Biochemist: A phenylalanine lies exposed on a strand of the glycine cleavage system H protein, among valines and acidic residues. What does that site want from a minibinder?

The target is: MSNVPTELKYALSHEWVRADGDGVYSVGITEHAQELLGDMVFVDLPEVGSDVSAGSDCAVAESVKAASDIYAPISGEIVAVNTELENSPELVNSAPYTDGWLFSIKAADESELDNLLDADAYLAAIEE

The starting binder is: SSEVEELIARLYGIAARIVEKKSKSPEELEKHIKMLENIFDKMFKLVEEKGPENIDEDELIEKLKEGLKVISKKENLEEAIKEFEEIVLSVFQ

Here is the predicted structure of the unmutated complex.
Amino acid sequence: MSNVPTELKYALSHEWVRADGDGVYSVGITEHAQELLGDMVFVDLPEVGSDVSAGSDCAVAESVKAASDIYAPISGEIVAVNTELENSPELVNSAPYTDGWLFSIKAADESELDNLLDADAYLAAIEE
Amino acid sequence: SSEVEELIARLYGIAARIVEKKSKSPEELEKHIKMLENIFDKMFKLVEEKGPENIDEDELIEKLKEGLKVISKKENLEEAIKEFEEIVLSVFQ
């Protein structure tokens, strides 16, 4: 069973979302997703200042086994990216919910969070 | 056998994407991609010569990961690609 923190929101495509305050949300991939991908080699992150739309791909995670598009869970502006991943992409594997975060979005429409899954719903979805 | 060759081919794709992102002109891109192609051609030839079953796949994975970090991290891309070559070809020595 993968760890699924109860305070986060989730997309079916395996992104997690953490509220950081002031309409800003951090995004990463779940422990389940990093287990499926395997050892991370490169992460292609969006540009700070760019706009993203909910459900559109905005980053790519590359592992030794596979590549996965990473989809924006909500619409908004990219206000930060995790630059440590340039040198240490393995943080996505070892600390997916903390040091392995990917980018932050200033939300354009916070009501979009209502389309995301809570931890119980996400856990049920990955167990199928 | 073909698992080793498929791994090398996949990691070529990742290396090429990094080089494309980091190259500052079409001329640099062409040069750096040719350097990369030559390195991977050597790796495929060495795999064929030694036999895929005689290659330590775990060591190959470790060296390819180390090399990709070098290409991703170093500012001087030409030096990074040369260091990448040393790292990955060490598997075959």

Structural biologist: Every structure and outcome here is a computed prediction, with nothing measured. Binder helix 1 lies across that phenylalanine, the target's Phe42, and nearby Glu62, while helix 3 covers the target's Val41. Each trial is compared with the parent, the best design so far.

Biochemist: Binder Lys21 forms a salt bridge with target Asp44. Would K21R hurt binding?

Structural biologist: No, the prediction shows no real effect, so the parent stays. Arginine gives up Asp44 but touches the target's Phe42 and Glu86 and hydrogen-bonds to its Val43 backbone, apparently an even trade.

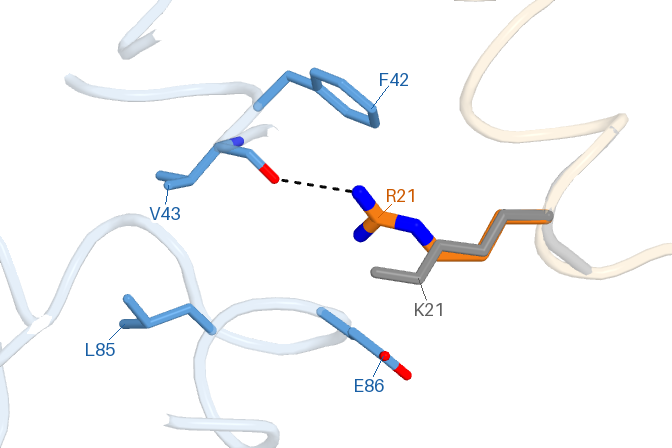
K21R near Phe42, Val43 and Glu86, with the old side chain gray, the new one orange and target residues blue. Each close-up shows one of several predicted models, with close polar atoms joined by dashes; the text goes by what most predictions agree on, which may be fewer bonds.

Biochemist: Binder Arg10 pairs with target Glu62 and hydrogen-bonds to the target backbone at Ser63 and Ala66. Could R10L weaken the interaction?

Structural biologist: Yes, it is predicted to, and no reliable pose emerges. Leucine can make none of those polar contacts, which may be why.

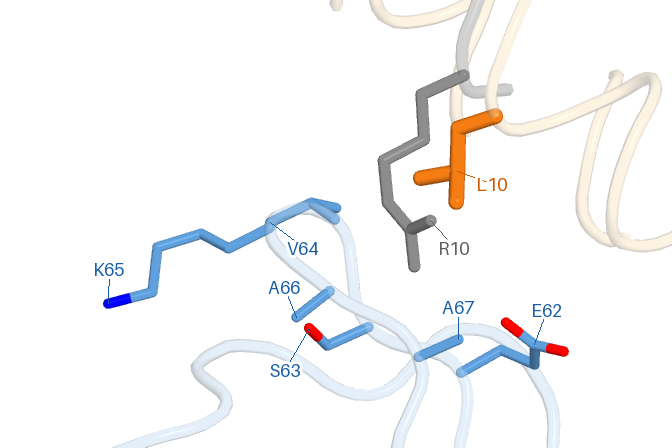
R10L beside target Glu62, Ser63 and Ala66.

Biochemist: Binder Leu68 rests on target Val41. Does the L68W variant lose affinity?

Structural biologist: Yes, predicted affinity falls. The binder's placement becomes uncertain, perhaps because tryptophan is too bulky here.

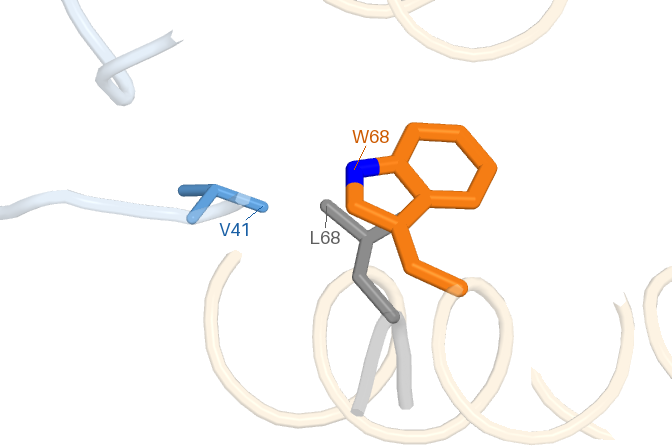
L68W beside target Val41.

Biochemist: Binder Arg17, Lys65 and Lys73 meet target Glu62, Asp39 and Asn87, respectively. Would R17Y/K65R/K73R hurt binding?

Structural biologist: Yes, it's predicted to hurt, leaving no dependable model of the complex. Tyrosine cannot keep the salt bridge to Glu62, but any of the substitutions could contribute.

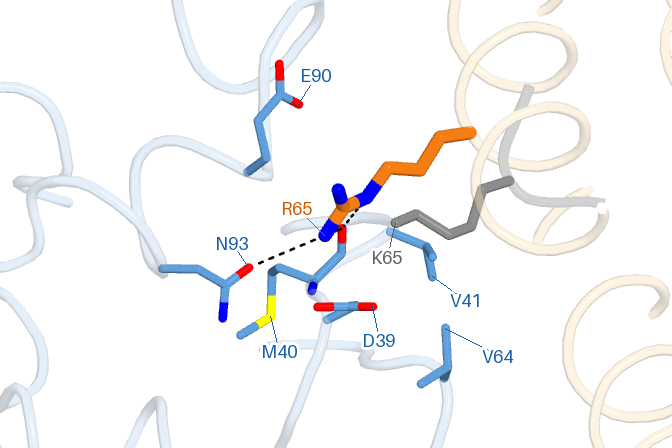
K65R near target Asp39, Val41 and Val64.

Biochemist: R10V/I61L/K65N replaces the binder's salt-bridging Arg10 and Lys65, plus Ile61, which grazes target Val64. Could it weaken the interaction?

Structural biologist: Yes, weaker binding is expected. The new contacts are unclear, though removing positive charges opposite acidic residues is a plausible cost.

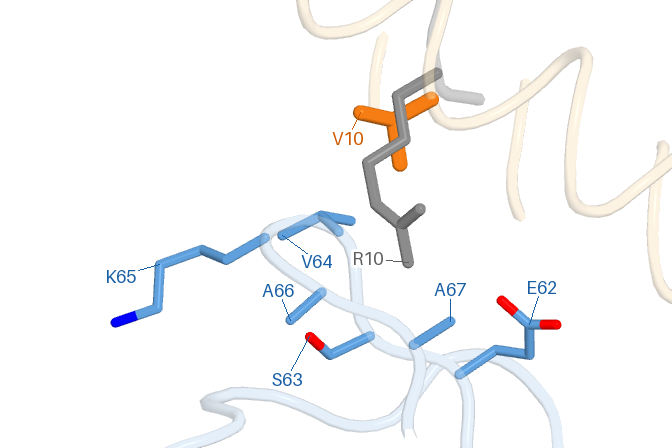
R10V beside the target stretch from Glu62 to Ala67.

Biochemist: Binder Arg17, on helix 1, pairs with target Glu62. Does the R17K variant lose affinity?

Structural biologist: No, it gains predicted affinity and becomes the parent. Lysine keeps the salt bridge and also leans on target Phe42, as binder Lys21 now does. The slimmer side chain may let both settle against the ring.

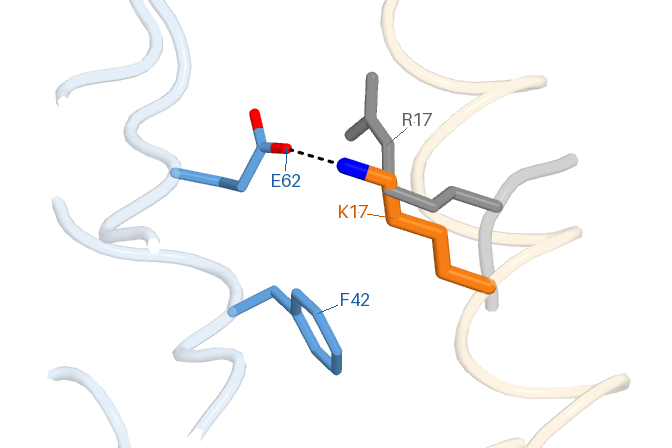
R17K with target Phe42 and Glu62.

Biochemist: Binder Leu7 brushes target Val64, Ile14 sits against target Val41, Phe42 and Glu62, and Lys69 pairs with target Glu90. Would L7K/I14V/K69E hurt binding?

Structural biologist: Yes, it's predicted to hurt badly, with no trustworthy pose. Reduced central packing and repulsion from Glu90 are both possible causes.

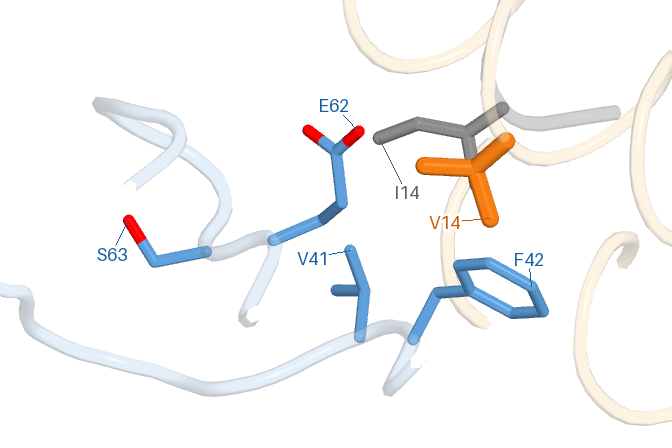
I14V overlaid on the parent's pose, near target Val41, Phe42 and Glu62.

Biochemist: Binder Lys65 pairs with target Asp39 and touches Val64. Could K65T weaken the interaction?

Structural biologist: Unlikely; computed binding stays similar, and the parent is kept. Threonine rests on target Val41 instead, and binder Lys73 takes over target Glu90 from Lys69. The bridge to Asp39 seems dispensable.

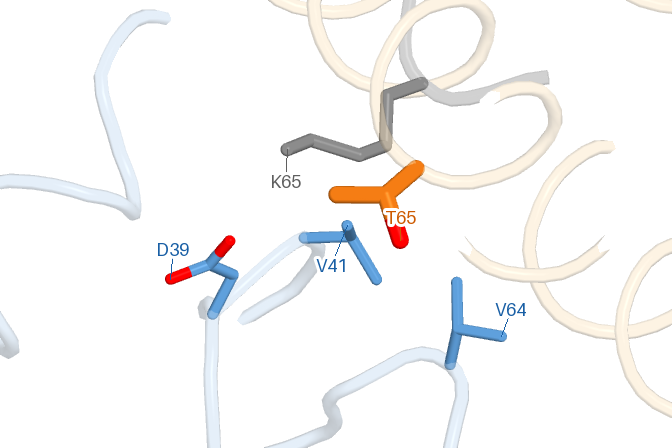
K65T among target Asp39, Val41 and Val64.

Biochemist: Binder Ile14 and Lys17 both contact target Phe42 and Glu62, while Ser72 skims target Glu86 and Asn87. Does I14F/K17R/S72V lose affinity?

Structural biologist: Yes, the predicted loss is large, and the docking is unresolved. Phenylalanine may crowd the centre, and arginine undoes the earlier gain, but their shares cannot be separated.

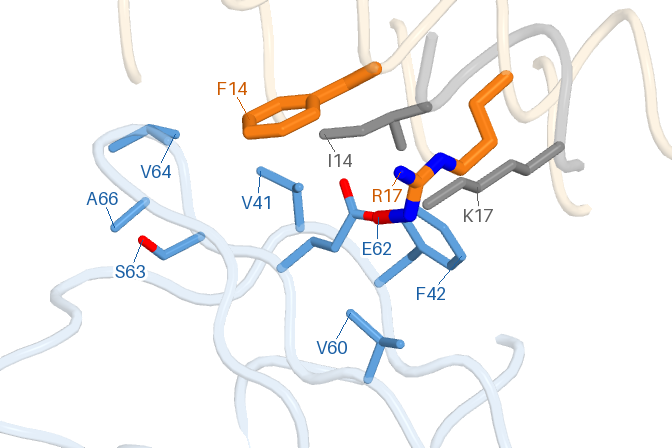
I14F and K17R near target Val41, Phe42 and Glu62.

Biochemist: Binder Arg10, Lys21 and Lys65 bridge to target Glu62, Asp44 and Asp39. Would R10L/K21R/K65T hurt binding?

Structural biologist: Yes, it's expected to hurt severely. No convincing pose forms, and I suspect R10L, which is also harmful alone.

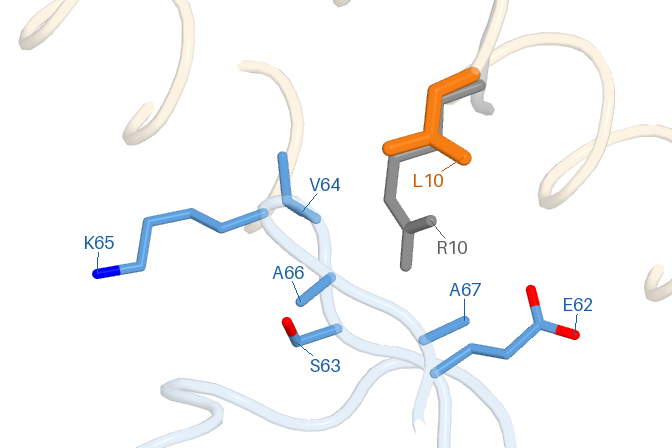
R10L near target Glu62, Val64 and Ala66.

Biochemist: Binder Ile18 touches target Phe42, while Lys69 and Ser72 face target Glu90 and Asn87. Could I18R/K69R/S72Q weaken the interaction?

Structural biologist: Yes, modelled binding is much weaker. Putting a charge in place of Ile18 may spoil its hydrophobic contact, though without a settled pose that is a guess.

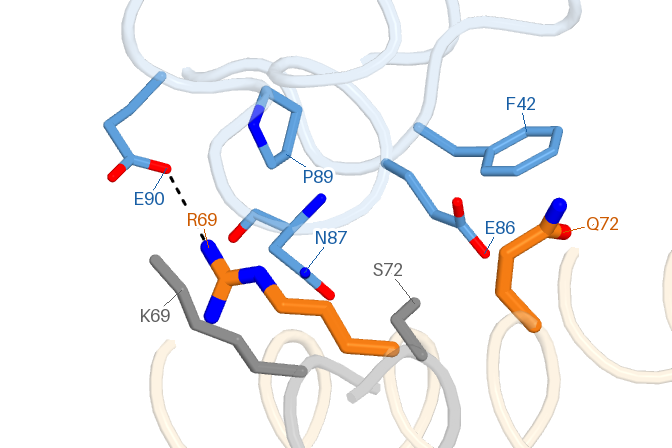
K69R and S72Q near target Glu86, Asn87 and Glu90.

Biochemist: Binder Ile18, Lys65 and Lys73 contact target Phe42, Asp39 and Asn87. Does I18L/K65L/K73S lose affinity?

Structural biologist: Yes, predicted affinity drops sharply, and the binder cannot be placed reliably. Since its position 65 tolerates threonine, losing that charge alone seems an insufficient explanation.

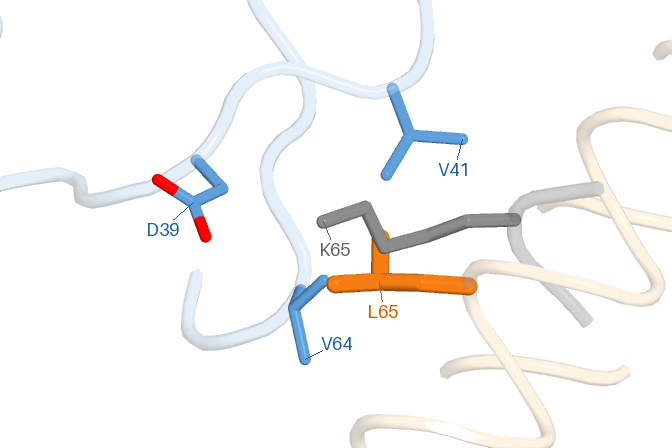
K65L beside target Asp39, Val41 and Val64.

Biochemist: In this parent, Lys21 touches target Phe42 as well as Asp44. Would K21R hurt here?

Structural biologist: No, likely no real effect on computed binding, so the parent stands. Arginine again exchanges Asp44 for the target's Glu86 and Val43 backbone, while staying on Phe42.

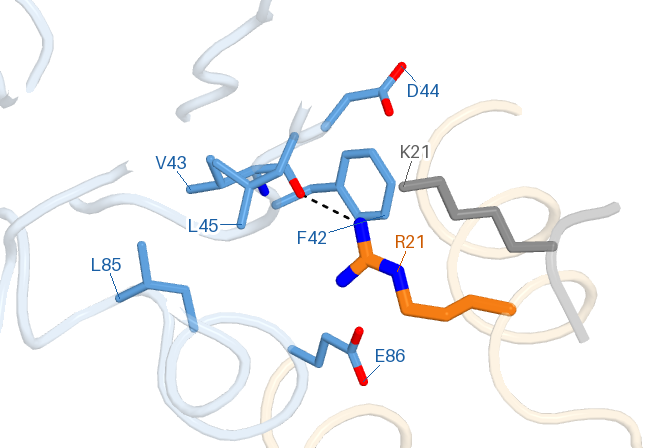
K21R with target Phe42, Val43, Asp44 and Glu86.

Biochemist: Binder Ile14 and Lys21 both meet target Phe42, and Ser72 just reaches target Asn87. Could I14K/K21H/S72Q weaken the interaction?

Structural biologist: Yes, it is predicted to weaken it greatly, with no clear binding arrangement. Burying lysine among hydrophobic residues is probably costly, though this trial doesn't isolate it.

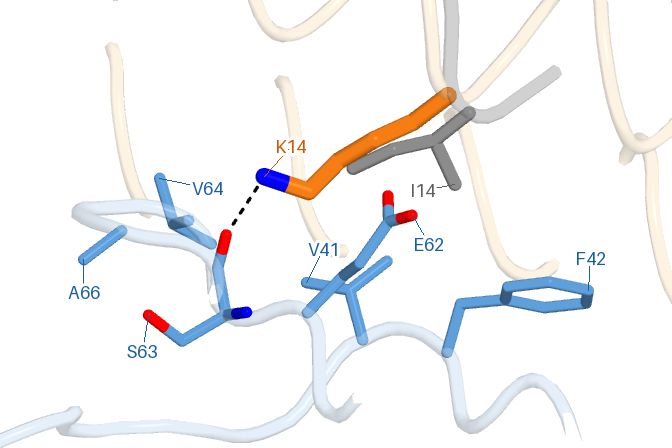
I14K near target Val41, Phe42 and Glu62.

Biochemist: And K21I alone, replacing the binder lysine that contacts target Phe42 and Asp44? Does it lose affinity?

Structural biologist: Yes, affinity is lost in the prediction. Isoleucine keeps the contact with Phe42 but, unlike arginine, offers no polar contact to replace the salt bridge. The position seems to need both.

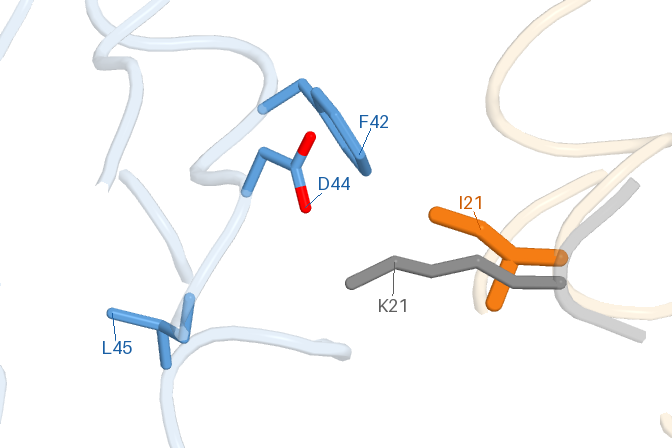
K21I beside target Phe42 and Asp44.

Biochemist: Binder Ile14 nestles against target Val41, Phe42 and Glu62. Would I14L hurt binding?

Structural biologist: Yes, it's predicted to hurt. Leucine keeps Val41 and Glu62 but loses Phe42, and binder Lys69 loses its bridge to target Glu90. The two side chains are equal in size, so branching probably matters.

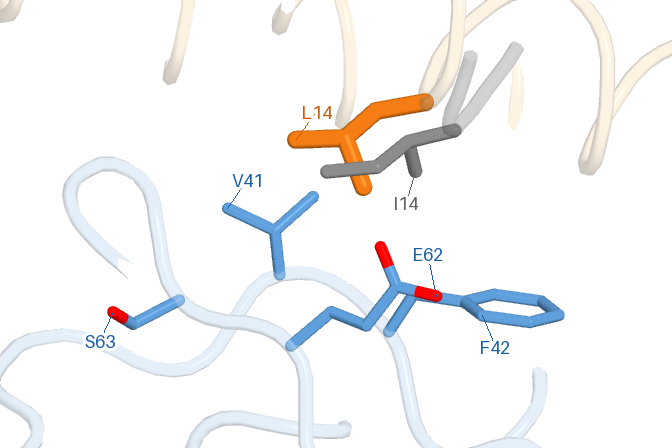
I14L with target Val41, Phe42 and Glu62.

Biochemist: Binder Gly13 makes no consistent contact, Lys17 meets target Phe42 and Glu62, and Ile61 touches target Val64. Could G13R/K17R/I61K weaken the interaction?

Structural biologist: Yes, that is the prediction, and the pose is uncertain. Reverting to Arg17 may contribute, as may placing a charge against Val64.

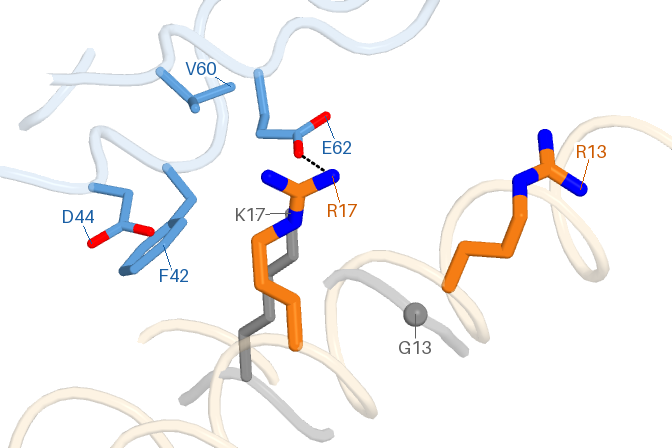
K17R and G13R near target Phe42, Asp44 and Glu62.

Biochemist: Binder Leu11 has no stable hold on the target, while Lys21 and Lys65 pair with target Asp44 and Asp39. Does L11T/K21R/K65T lose affinity?

Structural biologist: No, it gains a great deal of predicted affinity and becomes the parent. Binder Thr11 only grazes target Val64, Arg21 engages target Phe42, Glu86 and the Val43 backbone, and Thr65 rests on target Val41. Binder Leu7 and Arg10 now pack against target Val64. Arg10 also gains contact with target Lys65, while losing its bridge to Glu62 and its hydrogen bonds to Ser63 and Ala66.

K21R and K65T are each neutral alone, so L11T may help helix 1 settle against that target loop. But it is never tried alone, so the credit belongs to the combination.

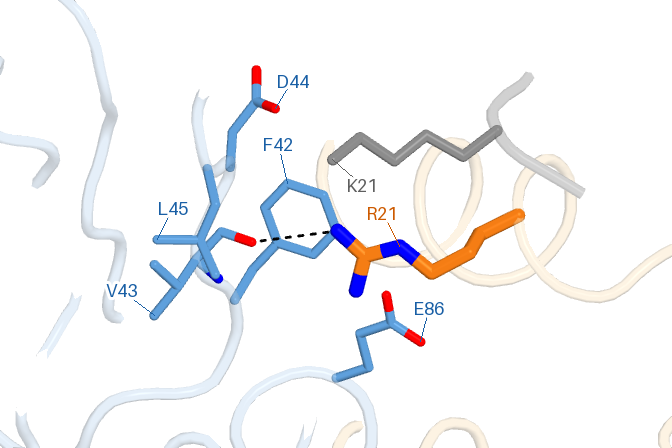
K21R beside target Phe42, Val43 and Glu86.

Biochemist: Which design is best overall?

Structural biologist: That one, carrying L11T/R17K/K21R/K65T. It is predicted to bind far better than the start, with a confidently modelled interface.

Its sequence is: SSEVEELIARTYGIAAKIVERKSKSPEELEKHIKMLENIFDKMFKLVEEKGPENIDEDELIEKLTEGLKVISKKENLEEAIKEFEEIVLSVFQ

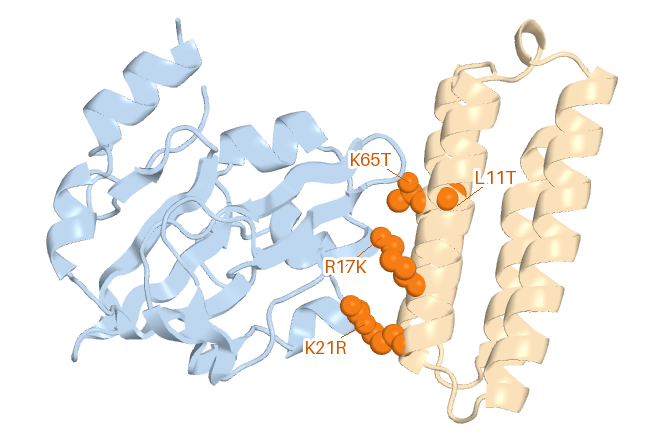
The whole complex, with the target pale blue, the binder pale orange and side chains that differ from the start as orange spheres.

Biochemist: So what does this target want from a binder?

Structural biologist: The predictions favor close packing over the target's Val41, Phe42 and Val64, bordered by long, positively charged side chains. On binder helix 1, that means isoleucine at 14, where even leucine does worse, and lysine at 17 to reach both Phe42 and Glu62. Position 21 suits lysine or arginine, which combine packing with a polar contact. Arg10 holds the target loop around Val64, helped by Leu7. Ile18 also covers Phe42, though it is only varied alongside other positions.

On binder helix 3, Leu68 and Thr65 cover target Val41, Ile61 and Leu64 meet that same loop, and Lys73 pairs with target Glu90. The best prediction combines Thr11 with Arg21 and Thr65 despite giving up several salt bridges. The predictions argue against aliphatic replacements at binder positions 10 and 21, tryptophan at 68 and, less certainly, new charges at the hydrophobic contacts.